Side-chain replacements in a minibinder against a bacterial cupin protein

The starting design was a 94-residue minibinder with five strands, a helix and a short C-terminal tail, and modeling gave it no reliable position on its target, a bacterial cupin domain-containing protein. All structures and binding effects described here are computed estimates that have not been checked by experiment.

Target: MILGTPDTIPGEQDSESHGGKGEYFVRTLLDKVPGSAFKYVRDLTLYPGSSIGEHLHSGDEEIYFIISGTGVMVVDGEECVVGPGSAILTQSGSRHGLRNEGAEDLRIFVACAKIAS

Starting design: MAALEFLGSFVSAFRLASGNLVYIKVRIWESEEDGRYIVVGDIERTEDGETSYYEMVLEFVDGRFVALSSSVPSESLENVAEAIVERAERFRSI

Replacements always refer to the binder. Each variant was built on and compared with the working design, the best one up to that point.

S9F+I94L underperformed in silico. It put an aromatic ring on the first strand and moved the branch point of the terminal side chain, but the binder still had no settled placement, so contacts offered no explanation.

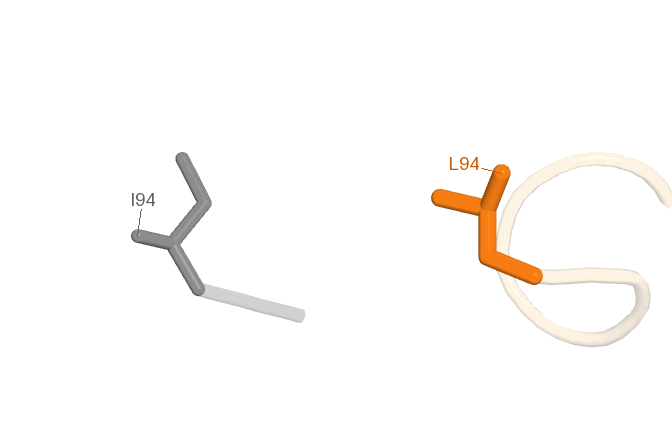
I94L with the old binder overlaid on the new pose, the old side chain gray and the new orange, and no target residues (otherwise blue) close enough to draw. Only one of the repeated predictions is pictured each time, with dashes for its possible hydrogen bonds; only those that persist from model to model count as bonds in the text.

F91R+I94L was predicted to be deleterious. Exchanging a helix aromatic for a positive charge, alongside the same tail leucine, left the binding position unresolved.

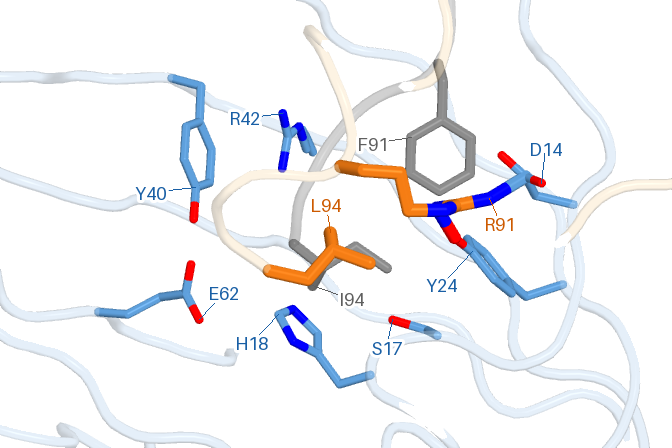
I94L and F91R with target residues including D14, H18, Y24 and R42.

G8A+I94V also underperformed in silico. Adding a methyl group on the first strand and removing one from the tail produced no dependable complex, and the starting design remained in place.

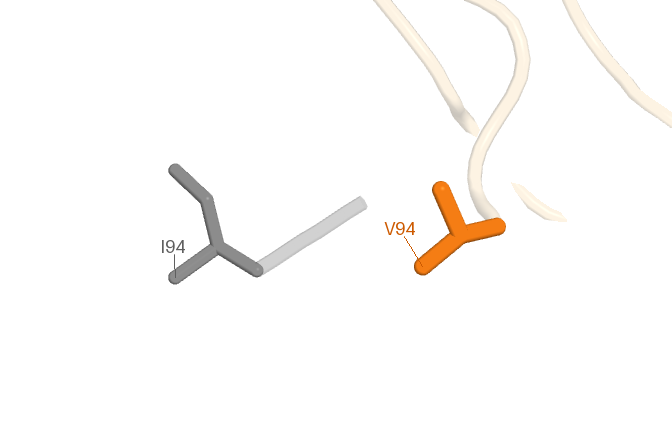
I94V in an overlay, with no target residue within drawing range.

E55L+R87K was predicted to be beneficial and became the working design. The binder now had a defined pose, with K87 on its helix forming salt bridges to target E12 and D14, an acidic pair well suited to lysine. L55, on the fourth strand, made no consistent target contact. Arginine is positive too, so charge at 87 did not explain the gain, and neither replacement could be credited alone.

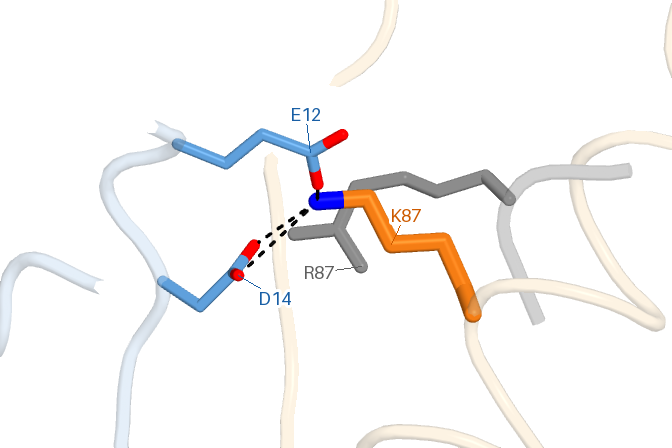
R87K in an overlay with target E12 and D14.

E5L+K87M was predicted to be strongly damaging, and the pose became uncertain. E5, on the first strand, had only grazed target H18 and H55. Methionine resembles lysine in length but has no charge, so forfeiting the bridges to target E12 and D14 was the likelier cause.

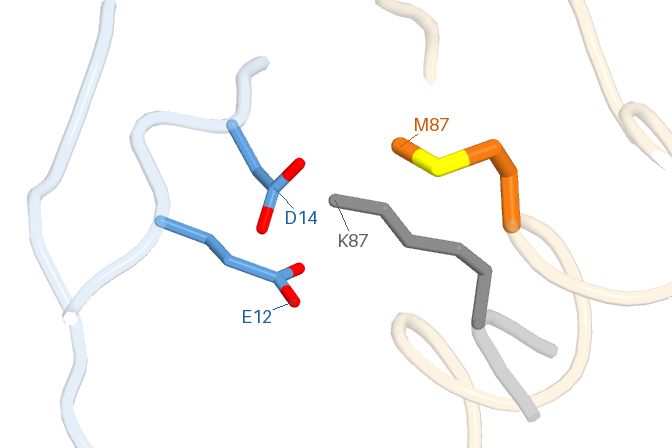
K87M overlaid beside target E12 and D14.

F6L+K25E was computed to be highly unfavorable. F6, on the first strand, had rested against target E16 and G19, while K25, on the second, had paired with target E16. A smaller contact surface and a reversed charge beside that glutamate could each have helped unsettle the pose.

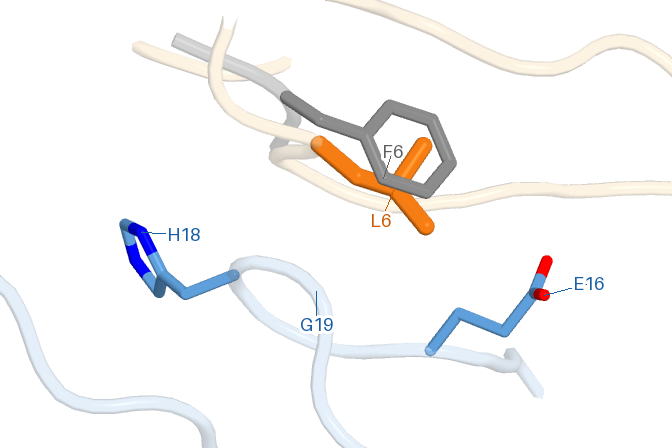
F6L overlaid beside target E16, H18 and G19.

R90Y+S93M underperformed badly in silico, leaving no trustworthy placement. Tyrosine could not reproduce the salt bridge from R90, on the helix, to target E12. In the tail, S93 had lain against target Y40 and hydrogen-bonded through its backbone to target Y40 and R42, a position methionine may have crowded.

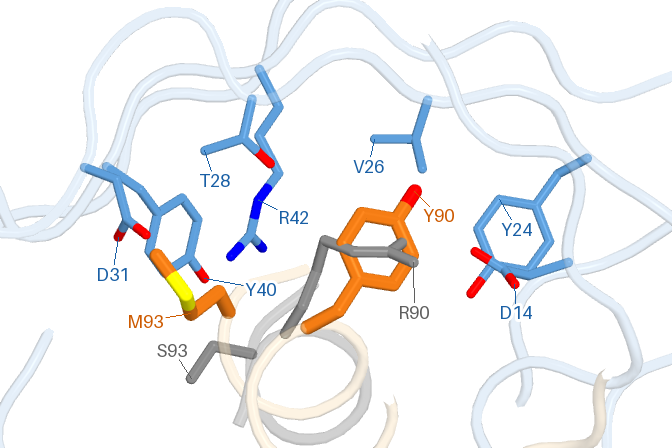
S93M and R90Y overlaid among target residues including D14, T28, Y40 and R42.

E89L+S93T was predicted to be severely deleterious, and the binder again lost its defined position. Leucine removed the helix charge that had paired with target K32. Threonine kept the hydroxyl at 93 but added a branch near target Y40, so either change might have been responsible.

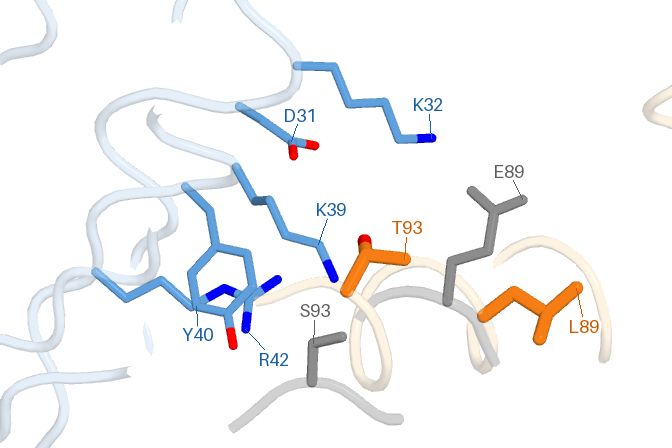
S93T and E89L overlaid near target K32, Y40 and R42.

G8A+F91Y was computed to be very unfavorable, with no reliable pose. G8 had brushed target S15, E16 and H18, and F91 had lain against target D14 with its backbone bonded to target H18. Only a methyl and a hydroxyl were added, suggesting that at least one site had little spare room.

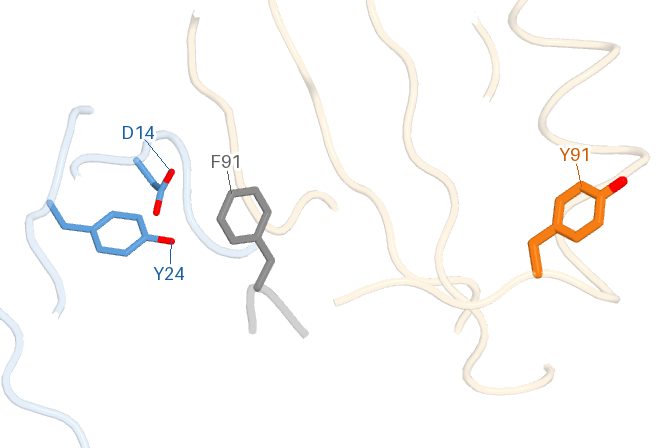
F91Y overlaid beside target D14 and Y24.

S9V+S93T was predicted to be highly damaging and left the placement in doubt. S9 had made a backbone-to-backbone hydrogen bond with target S15 and another hydrogen bond with target E16. Valine has no hydroxyl to offer the glutamate, although the threonine in the tail was again a possible culprit.

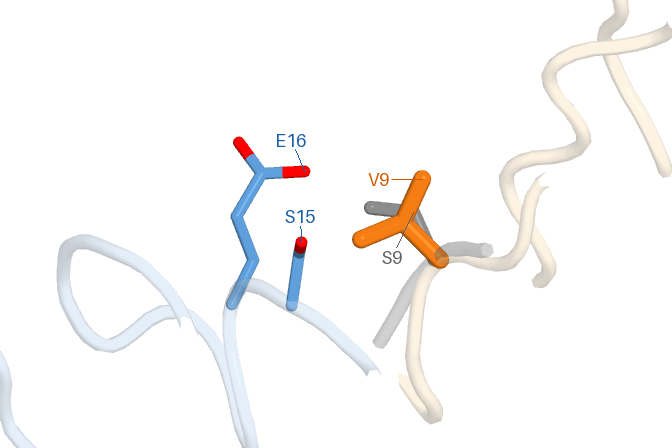
S9V overlaid beside target S15 and E16.

F6D+E89Y underperformed by a wide margin in silico. Aspartate replaced the ring beside target E16 with a like charge, and tyrosine gave up the salt bridge to target K32. Both plausibly contributed to the loss of a clear pose.

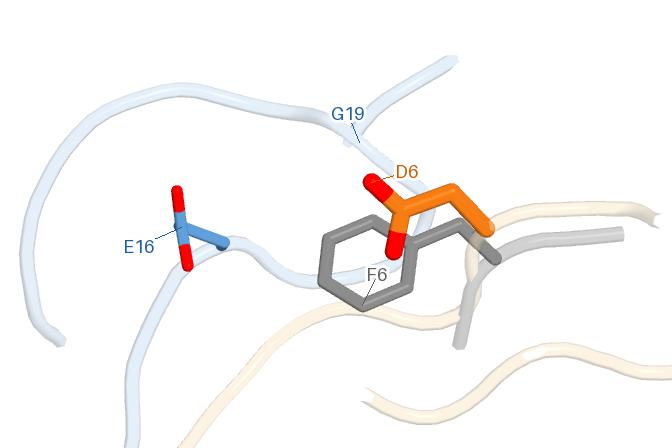
F6D overlaid beside target E16 and G19.

F10Y+S93R was predicted to be strongly deleterious, with no settled complex. F10, on the first strand, had made only glancing contact with target D14. Arginine at 93 brought bulk and positive charge toward target Y40 and R42, making it the more obvious suspect.

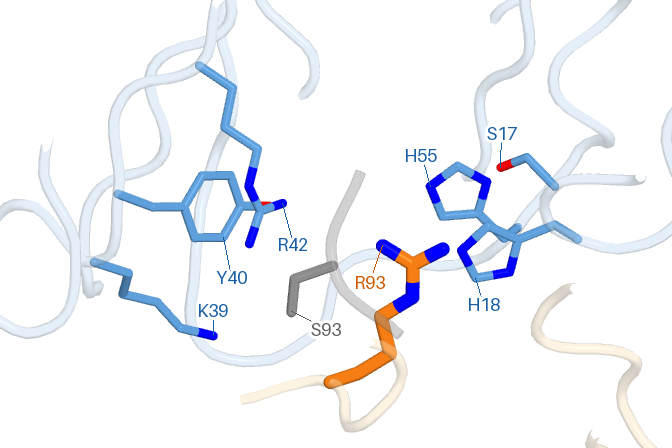
S93R overlaid among target residues including K39, Y40 and R42.

K87R+R90Y was computed to be highly unfavorable, and the pose was no longer dependable. Position 87 returned to its original arginine and stayed positive, while position 90 lost the charge that had engaged target E12. The pairing left open whether lysine itself was needed.

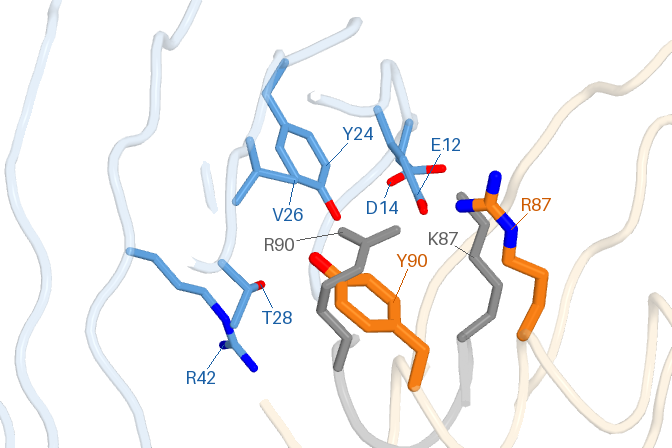
R90Y and K87R overlaid near target E12, D14, Y24 and T28.

L16A+Y37R+I38T outperformed the working design by a large margin in silico and took its place. These positions, on the first and third strands, had no lasting target contact before or after. Elsewhere, S93 and the backbone of I94 each gained a hydrogen bond to target Y40, while K25 lost its bridge to target E16. Replacing three hydrophobic side chains may have adjusted the fold and seated the tail better.

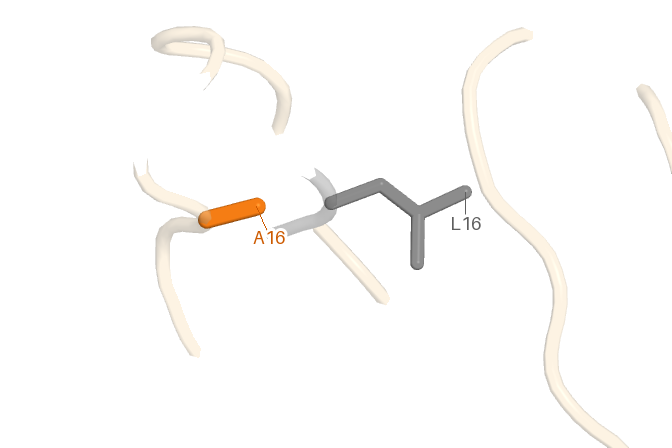
L16A, with no target residue near enough to draw.

F6N+I94Y was predicted to be deleterious. N6 kept the contact with target G19 but lost that with E16. I94 had nestled against target Y24, L44, I52 and H55; the larger tyrosine met H18, Y24, V26, R42 and L44 and lost a backbone hydrogen bond to target Y64. Binder R27 gained a bridge to target E16, but R92 lost its backbone bond to target H18 and S93 lost one bond to target Y40. The ring may have shifted the tail.

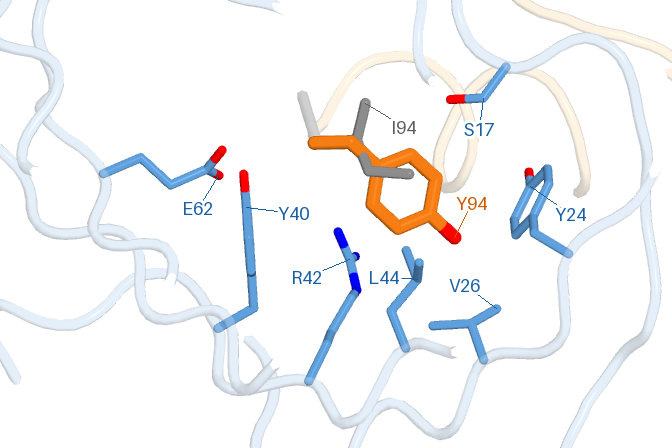
I94Y among target residues including Y24, V26, R42 and L44.

F6Y+A67R was predicted to be advantageous and was carried forward. Tyrosine kept a ring against target E16 and added a hydrogen bond to it, although the contact with target G19 and the bond from S9 to target E16 disappeared. Position 67, on the fifth strand, had no persistent target contact as either residue. The new hydroxyl was an appealing explanation, but it was never tested alone.

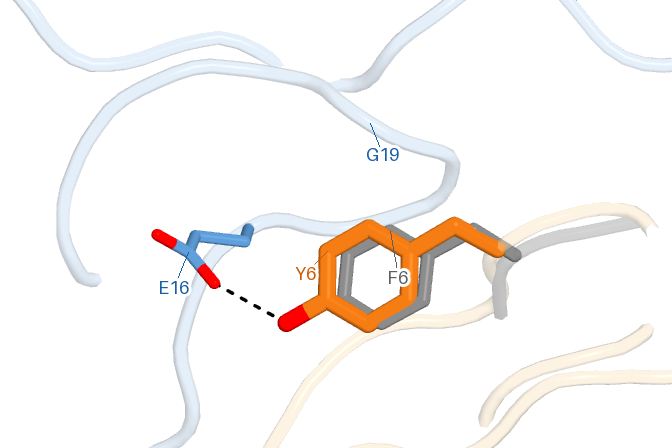
F6Y beside target E16 and G19.

F65L+S69E underperformed markedly in silico. Neither fifth-strand position contacted the target consistently, before or after. S9 gained contact with target S15, but S93 and I94 each lost a hydrogen bond to target Y40, and I94 no longer leaned on target H55. The effect was presumably transmitted through the binder's fold.

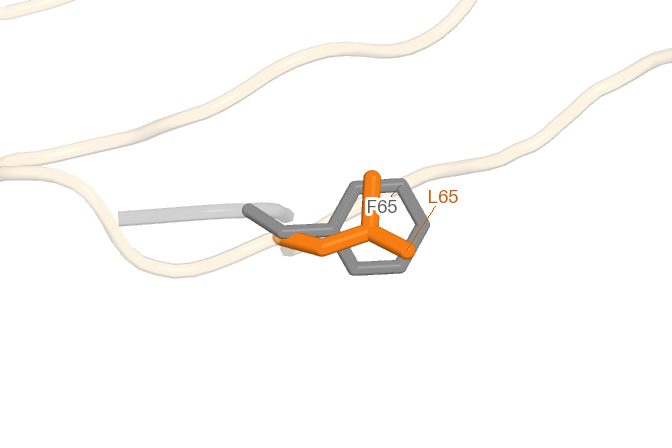
F65L, with no target residue within drawing range.

G8R+R90K was predicted to be severely damaging, and the pose became unreliable. Glycine had skimmed target S15 through H18, where arginine may not have fitted. Lysine preserved the charge at 90 but may have been too short to maintain the bridge to target E12.

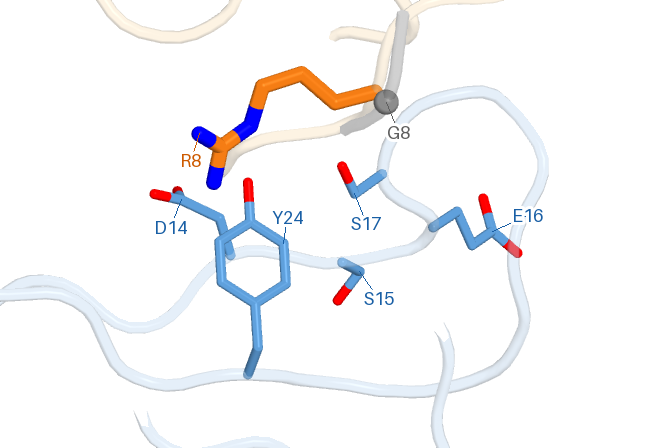
G8R overlaid near target D14, S15, E16, S17 and Y24.

S12F+A13E+I84L was computed to be very unfavorable. The two first-strand positions and the helix position had no stable target contacts in either form. Yet R92 lost its backbone bond to target H18, S93 a bond to target Y40, and I94 its contact with target H55, again suggesting an indirect disturbance of the C-terminal end.

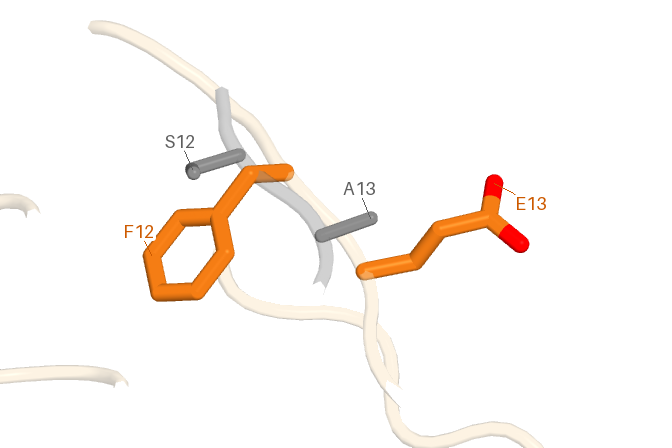
S12F and A13E, with no target residue close enough to draw.

The best design overall carried F6Y+L16A+Y37R+I38T+E55L+A67R+R87K. It far outperformed the start in silico and had a confidently modeled interface.

Final design: MAALEYLGSFVSAFRAASGNLVYIKVRIWESEEDGRRTVVGDIERTEDGETSYYLMVLEFVDGRFVRLSSSVPSESLENVAEAIVEKAERFRSI

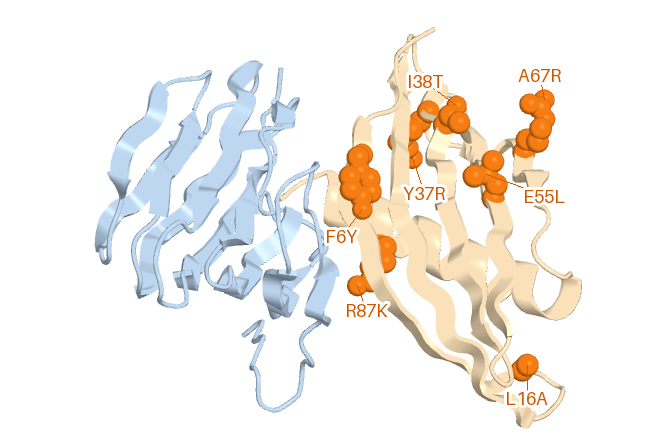
The final complex, with the target pale blue, the binder pale orange and side chains differing from the start as orange spheres.

The predictions favored a binder that gripped this target in three places. The first strand ran along the target's edge, with L7 and S9 pairing backbone to backbone with target H18 and S15. Tyrosine at 6 offered both a ring and a hydrogen bond to target E16, and glycine was retained at the close approach at 8. The helix supplied complementary charges: lysine at 87 for target E12 and D14, arginine at 90 for target E12, and glutamate at 89 for target K32. F91 lay against target D14, and the backbones of F91 and R92 bonded to target H18.

The tail provided the third grip, with a small polar serine at 93 beside target Y40 and R42. Isoleucine at 94 fitted against target Y24, L44 and H55 while its backbone bonded to target Y40, H55, H57, Y64 and H96.

Since every variant combined replacements, individual preferences remained inferences. The predictions argued against removing the helix charges, losing the ring at 6, or enlarging 8, 93 or 94. They also favored checking the tail after any distant replacement, because large shifts in both directions came from positions with no steady hold on the target.